# Designing a minibinder against an Arthrobacter DUF7793 protein

The target is a DUF7793 domain-containing protein from Arthrobacter.

Target sequence: MLEEVHSTFDVQLDDDGLMVLTLHRGLSVGAELAQQVVDRLFDLVGDRRVVMLLRIAGVRWATSEVQAVAQTFTPSIALAVLGDGPVDRVLANFFLRIFDDEDFARYFDDEAEARAWLAPHIQRLPLLEVDASVV

Starting binder sequence: SFFPKLSPEEREAVIRMIKRMINILRDVVEEILDDTPSEREREEVREFGREILEFLLELLSELENQ

Folding the sequences together gives this model.
Amino acid sequence: MLEEVHSTFDVQLDDDGLMVLTLHRGLSVGAELAQQVVDRLFDLVGDRRVVMLLRIAGVRWATSEVQAVAQTFTPSIALAVLGDGPVDRVLANFFLRIFDDEDFARYFDDEAEARAWLAPHIQRLPLLEVDASVV
Amino acid sequence: SFFPKLSPEEREAVIRMIKRMINILRDVVEEILDDTPSEREREEVREFGREILEFLLELLSELENQ
Repeated sequence: MLEEVHSTFDVQLDDDGLMVLTLHRGLSVGAELAQQVVDRLFDLVGDRRVVMLLRIAGVRWATSEVQAVAQTFTPSIALAVLGDGPVDRVLANFFLRIFDDEDFARYFDDEAEARAWLAPHIQRLPLLEVDASVV
Repeated sequence: SFFPKLSPEEREAVIRMIKRMINILRDVVEEILDDTPSEREREEVREFGREILEFLLELLSELENQ
């Protein structure tokens, strides 16, 4: 099995349902890369629900591709976006403010704070399977 | 072309959303510039904001020329 994580992004899914996606510094995200990222996320997640920590520090985004990434990855029940510096903050806050859902997604510049915010959402993952079967 | 053929109601709704996104972008950039002391970083923020704005204006231009 070839490793697809080499120069553009890393992704891992922990046993507790935390998915950590790291976009490498200096990366420009286009449509092709965004689709590669989403394809890998679906491959790892299968039918499960997850919580996501997205590291974007130092990434330069092409604006046309950000919507495609957000639009297609629906298994995540919470998203912490971790950035570094004011350009990252513009990108993240622009999109987060469009969705206007701070219960779902939030920007951080400190990883410990991001992980602390995600922790109660991780605890909810097993309960969501029980809740879905009751509905 | 960014959009399929839209009904007049769909086109108007997308135009309203794009204009809302432009207002959000302006507010976000202004707030972050106020918190950014480095002139180099301020110029990076301005450049990035312009890139997003130019894209949104291109979308709006397509819809208004239909």

Every structure and outcome described here was computed, and nothing was measured in the laboratory.

## R20W + E47R

In the starting design, R20 in helix 1 grazed the target's R97 and I98, while E47 in helix 2 made no consistent contact. The mutant was predicted to bind more weakly and was dropped. It could not be placed reliably on the target, so the contacts offered no explanation, and either replacement could have been responsible.

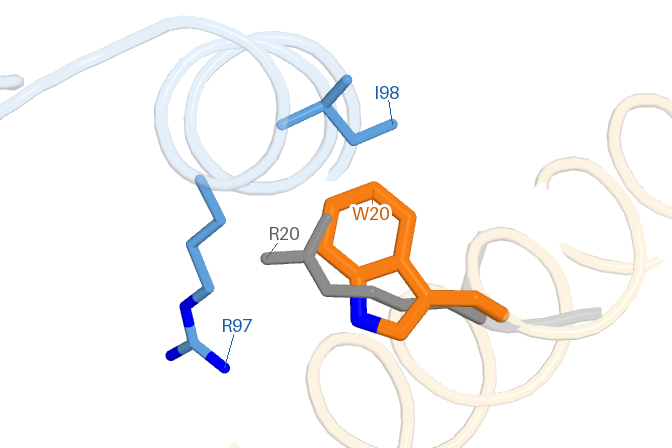
R20W near R97 and I98, with the old side chain in gray, the new one in orange and target residues in blue. Only one of the repeated predictions is pictured each time, with dashes for its possible hydrogen bonds; the discussion ignores those that don't recur across predictions.

## E31Q + E41D

The binder's E31, in helix 1, formed a salt bridge with the target's R97, and its E41, in helix 2, rested against the target's P86. Together the replacements were predicted to destabilize the complex. No dependable binding arrangement emerged. Glutamine lacks the charge for a salt bridge and aspartate is one carbon shorter than glutamate, so both contacts may have suffered.

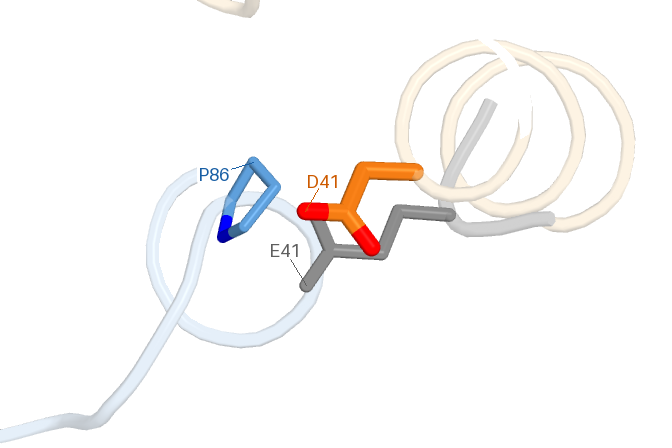
E41D beside the target's P86.

## L25I

L25, in the binder's helix 1, lay against the target's F94. The isoleucine mutant was predicted to bind more weakly, and its position on the target was uncertain. Isoleucine is as large and as hydrophobic as leucine but branches closer to the backbone, which suggests that shape and reach mattered here.

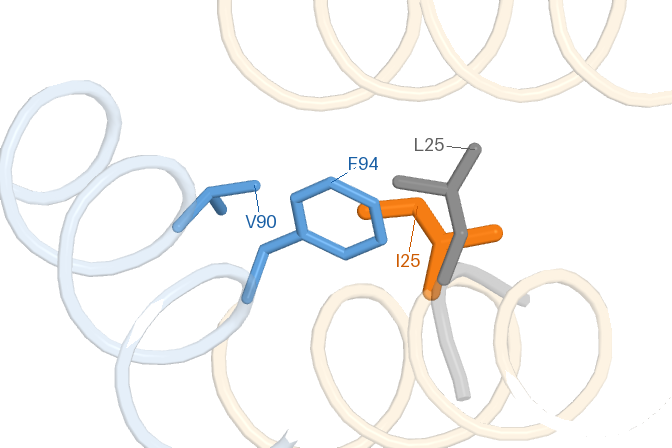
L25I with the target's V90 and F94.

## E44M

The binder's E44, in helix 2, only brushed the target's V87. Methionine there was predicted to destabilize the complex. The mutant found no reliable placement, leaving the cause unclear, though this marginal site may be too exposed to suit a nonpolar side chain.

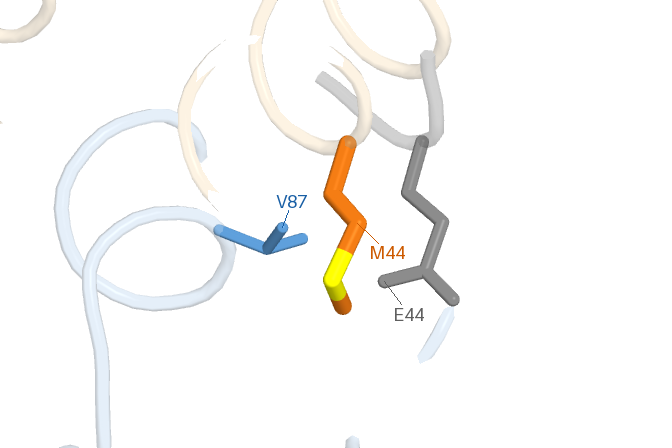
E44M near the target's V87.

## E51W + I52Q

In the binder's helix 2, E51 formed a salt bridge with the target's loop residue R60, and I52 touched the target's F94. Weaker binding was predicted, so the starting sequence remained the working design.

W51 leaned on the target's R60 and A62, and Q52 hydrogen-bonded to the A62 backbone. The binder's M21 also reached the target's S64, and its I24 reached F94. These gains apparently did not repay the loss of a charge pair and a hydrophobic contact.

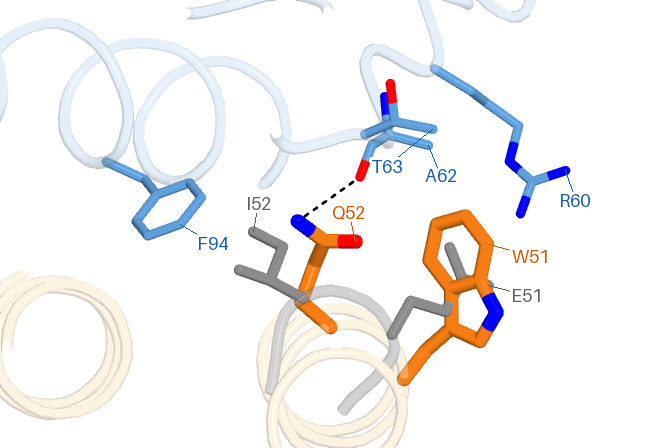
E51W + I52Q among the target's R60, A62, T63 and F94.

## R20D + E31L

The binder's R20 sat at the fringe of the target's R97 and I98, and its E31 paired with R97. This mutant was predicted to bind much more weakly and had no trustworthy placement. Leucine cannot balance an arginine's charge, which may have contributed, but the simultaneous charge reversal at position 20 prevented a clean assignment.

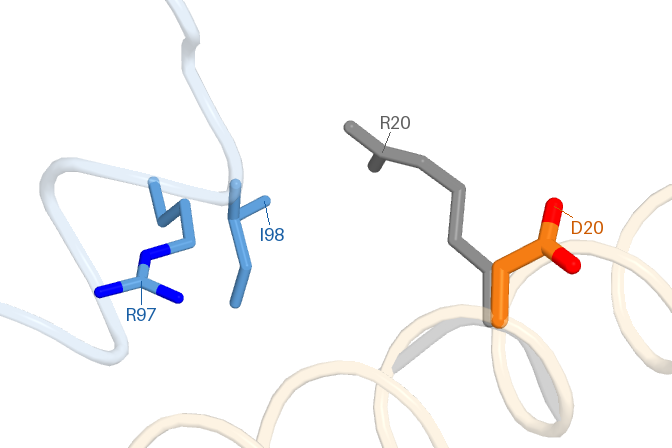
R20D near the target's R97 and I98, with the mutant laid onto the earlier design's pose.

## E31G

Here the binder's E31, the salt-bridge partner of the target's R97, was replaced alone. The complex was predicted to be strongly destabilized, and no clear binding arrangement remained. With the glutamine and leucine mutants, this pointed to a need for the acidic side chain. Glycine also tends to loosen helices, however, so the whole loss need not have come from the salt bridge.

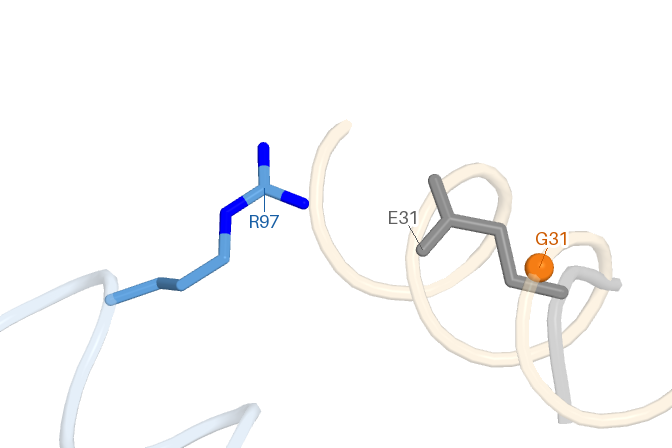
E31G opposite the target's R97.

## I24V

I24, in the binder's helix 1, lay against the target's R97 and I98. The valine mutant was predicted to bind more tightly and became the working design. V24 kept both contacts and added the target's F94. Removing one carbon may have let the helix settle more snugly against this patch while keeping it hydrophobic.

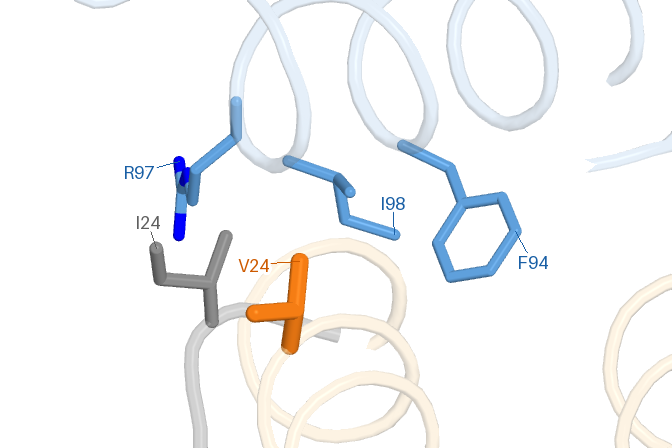
I24V against the target's F94, R97 and I98.

## F48L + L56Q

In the binder's helix 2, F48 covered the target's V87, V90 and L91, whereas L56 had no regular target partner. A large destabilization of the complex was predicted, and the mutant could not be positioned with confidence. Leucine may have been too small to cover that hydrophobic patch, although a polar residue at 56 could also have disturbed the binder's own fold.

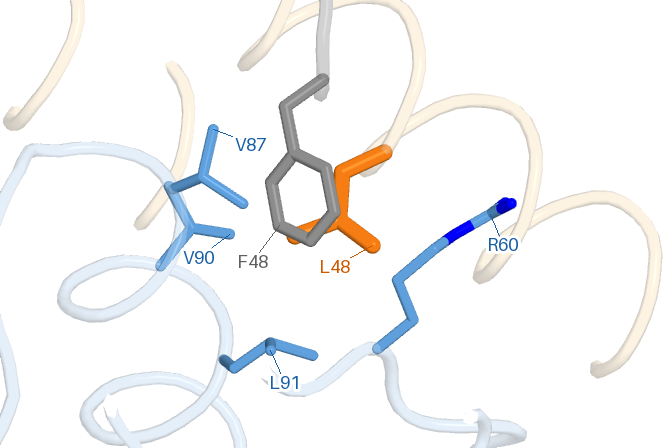
F48L with the target's R60, V87, V90 and L91.

## E51N

In the working design, the binder's E51 no longer held a persistent contact with the target. Even so, asparagine was predicted to weaken binding. N51 also lacked a stable partner, and the only gain was between the binder's R20 and the target's I98. The contacts did not explain the result, but asparagine's low helix propensity or the loss of negative charge near the target's R60 might.

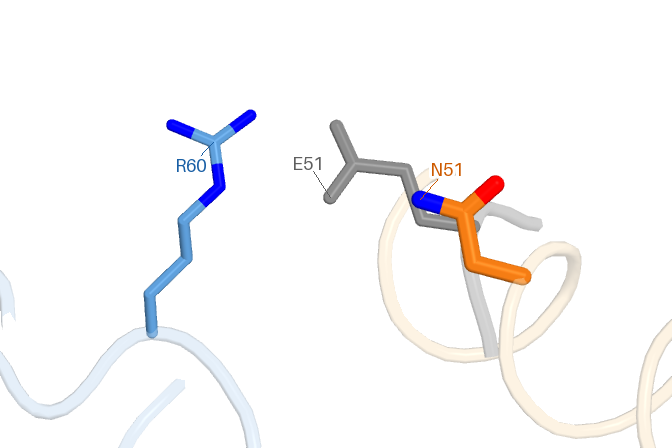
E51N near the target's R60.

## V28K

The binder's V28, in helix 1, nestled among the target's V90, N93 and R97. With lysine there, the design was predicted to bind far more weakly and lost any well-defined placement. A long, positively charged side chain probably fitted poorly in a snug site bordered by an arginine.

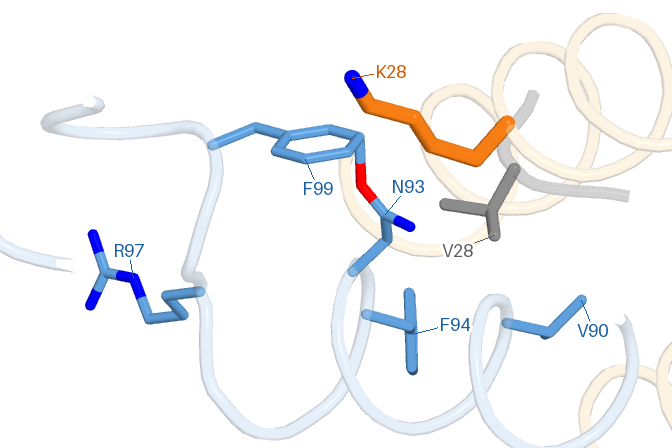
V28K among the target's V90, N93, F94, R97 and F99.

## L25F + S38D

The binder's L25 touched the target's F94, while S38, in the loop between the binder's helices, had no lasting target contact. The pair was predicted to stabilize the complex and joined I24V in the working design.

F25 spanned the target's V90 and F94, and D38 remained unengaged. The binder's R20 gained contact with I98, while its V45 lost V87 and V90 and its I52 lost F94. The broad aromatic ring was the likelier source of the improvement, though neither replacement was tested alone.

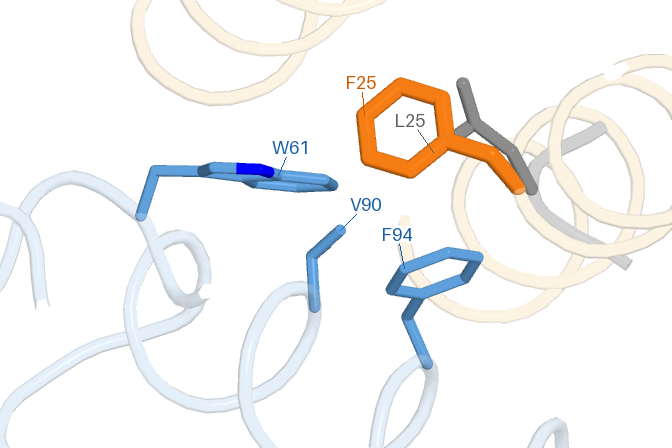
L25F with the target's W61, V90 and F94.

## M21D + V29I

In the binder's helix 1, M21 lay across the target's F94 and I98, and V29 just reached V90. This combination was predicted to destabilize the complex severely, with no credible placement on the target. Burying aspartate's charge against hydrophobic residues would be costly and seemed the more probable cause, but the extra bulk at 29 could not be excluded.

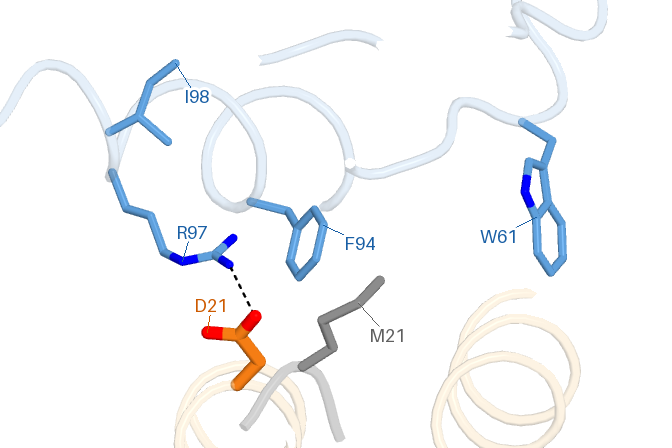
M21D near the target's W61, F94, R97 and I98.

## V14A + F48Y

The binder's V14, in helix 1, did not engage the target, whereas its F48 sat on V87, V90 and L91. Tighter binding was predicted, and both replacements were carried into the working design.

A14 stayed out of the interface. Y48 kept the target's V87 and V90, gave up L91, and both leaned on R60 and hydrogen-bonded to its backbone. Tyrosine plausibly suits this border between a hydrophobic patch and a loop, offering a ring to one and a hydroxyl to the other. Its contribution was not separated from that of V14A.

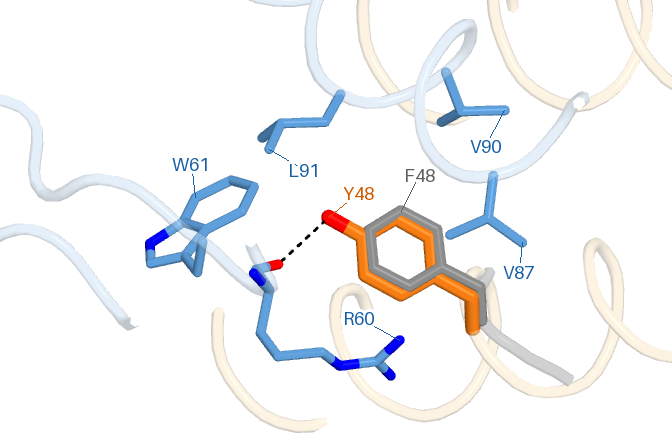
F48Y among the target's R60, W61, V87, V90 and L91.

## M21E + E41L

The binder's M21 now touched the target's F94, and its E41 touched P86. The mutant was predicted to bind much more weakly.

The binder shifted on the target. E21 formed a salt bridge with R97, and L41 kept P86. The binder's V45 regained V87, and its Y48 gained L91 and a hydrogen bond to the W61 backbone, but its V24 lost F94 and I98 and its R20 lost I98. The new charge pair may have drawn helix 1 away from its hydrophobic footing, although E41L could have shared the blame.

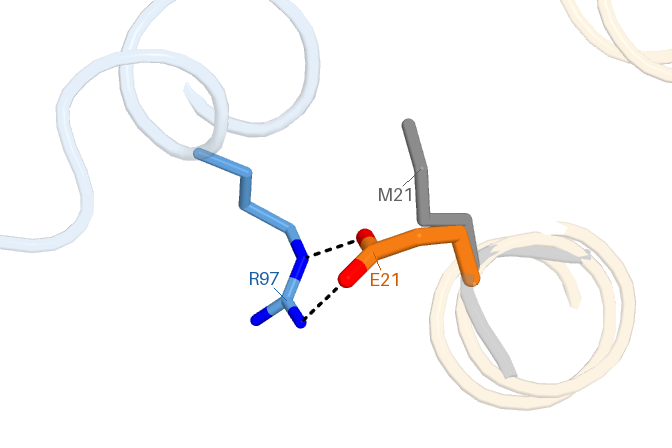
M21E and the target's R97, with the old binder laid onto the new pose.

## V29M + E41M

The binder's V29 skimmed the target's V90, and its E41 rested on P86. The two methionines were predicted to destabilize the complex and were not kept.

M29 made fuller contact with V90, and M41 retained P86. The binder's V28 traded V90 for F94, its V45 gained V87, its R20 lost I98, and the hydrogen bond from its Y48 moved from the R60 backbone to that of W61. The longer side chain at 29 may have displaced existing contacts more than it added to them.

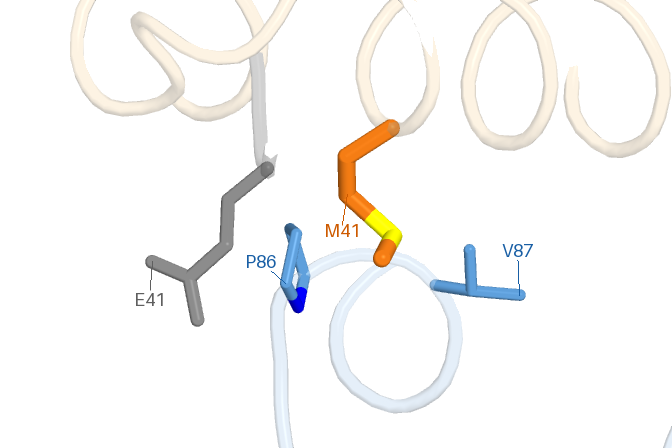
E41M beside the target's P86 and V87.

## E44K

The binder's E44 still only grazed the target's V87. Lysine was predicted to leave binding essentially unchanged, and the working design kept glutamate. K44 made the same glancing contact. Since charge reversal was tolerated here and methionine had fared worse in an earlier design, polarity may matter more than the sign of the charge.

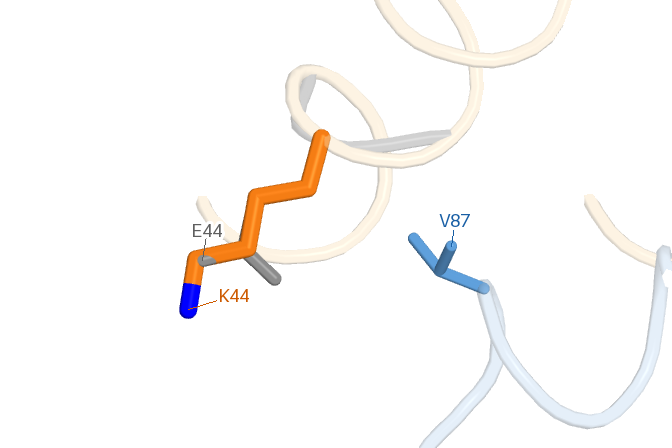
E44K near the target's V87.

## R20Y + Y48H

The binder's R20 touched the target's I98 and hydrogen-bonded to its backbone. Its Y48 did the same with R60 while also covering V87 and V90. Replacing both was predicted to weaken binding sharply, and the mutant's placement was unreliable. Both hydrogen bonds were probably at risk, since histidine is shorter and less hydrophobic than tyrosine, and tyrosine lacks arginine's flexible reach.

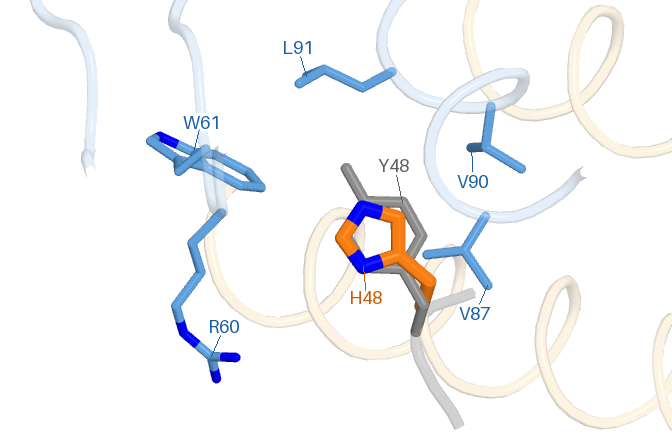
Y48H among the target's R60, W61, V87, V90 and L91.

## V45D + I52V

In the binder's helix 2, V45 touched the target's P86 and I52 touched W61. The mutant was predicted to destabilize the complex greatly and settled into no convincing arrangement. Aspartate would bring a charge to a nonpolar surface, and valine might fall short of W61, so either could have contributed.

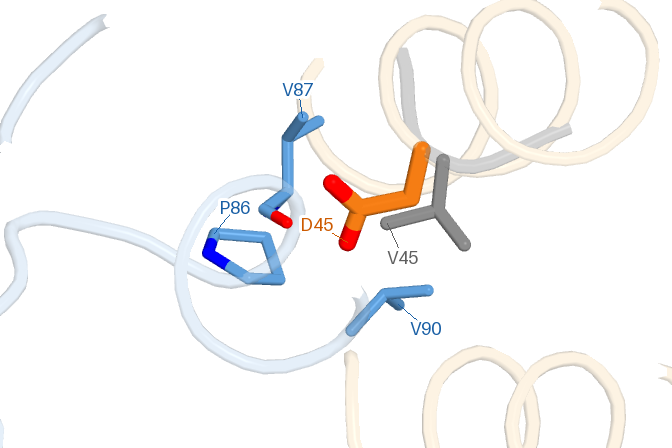
V45D near the target's P86, V87 and V90, with the mutant laid onto the earlier design's pose.

## The final design

The best design carried V14A + I24V + L25F + S38D + F48Y. It was predicted to bind far more tightly than the starting design, with a confidently modelled interface.

Final binder sequence: SFFPKLSPEEREAAIRMIKRMINVFRDVVEEILDDTPDEREREEVREYGREILEFLLELLSELENQ

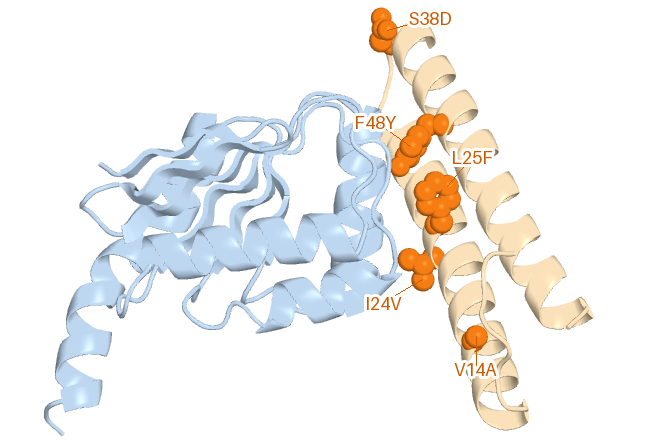
The final complex, with the target in pale blue, the binder in pale orange and side chains that differ from the start as orange spheres.

## What this target wants from a binder

The predictions favored hydrophobic coverage of the target's helical surface from P86 to I98, especially V90 and F94. On the binder's helix 1, that meant methionine at 21, a compact valine at 24, a small nonpolar residue at 28, and phenylalanine at 25, which in the final model reached W61 as well as V90 and F94. The binder's I32, T36, E41 and V45 gathered around the target's P86, and its I52 met W61.

Around this core, the favored designs had well-placed polar groups. The binder's E31 paired with the target's R97, its E51 paired with R60, and its R20 bonded to the I98 backbone. At binder position 48 they carried tyrosine, which covered V87 and V90 while bonding to the R60 backbone.

The predictions disfavored charges at binder positions 21, 28 and 45, smaller side chains at 48, isoleucine at 25, methionine at 44, and loss of the glutamates at 31, 41 and 51. The evidence was most direct for positions 24, 25, 28, 31, 44 and 51, each of which was also changed alone, while the rest came from paired replacements. Several mutants gained contacts and were still predicted to bind more weakly, so a new contact was worth judging by what it displaced.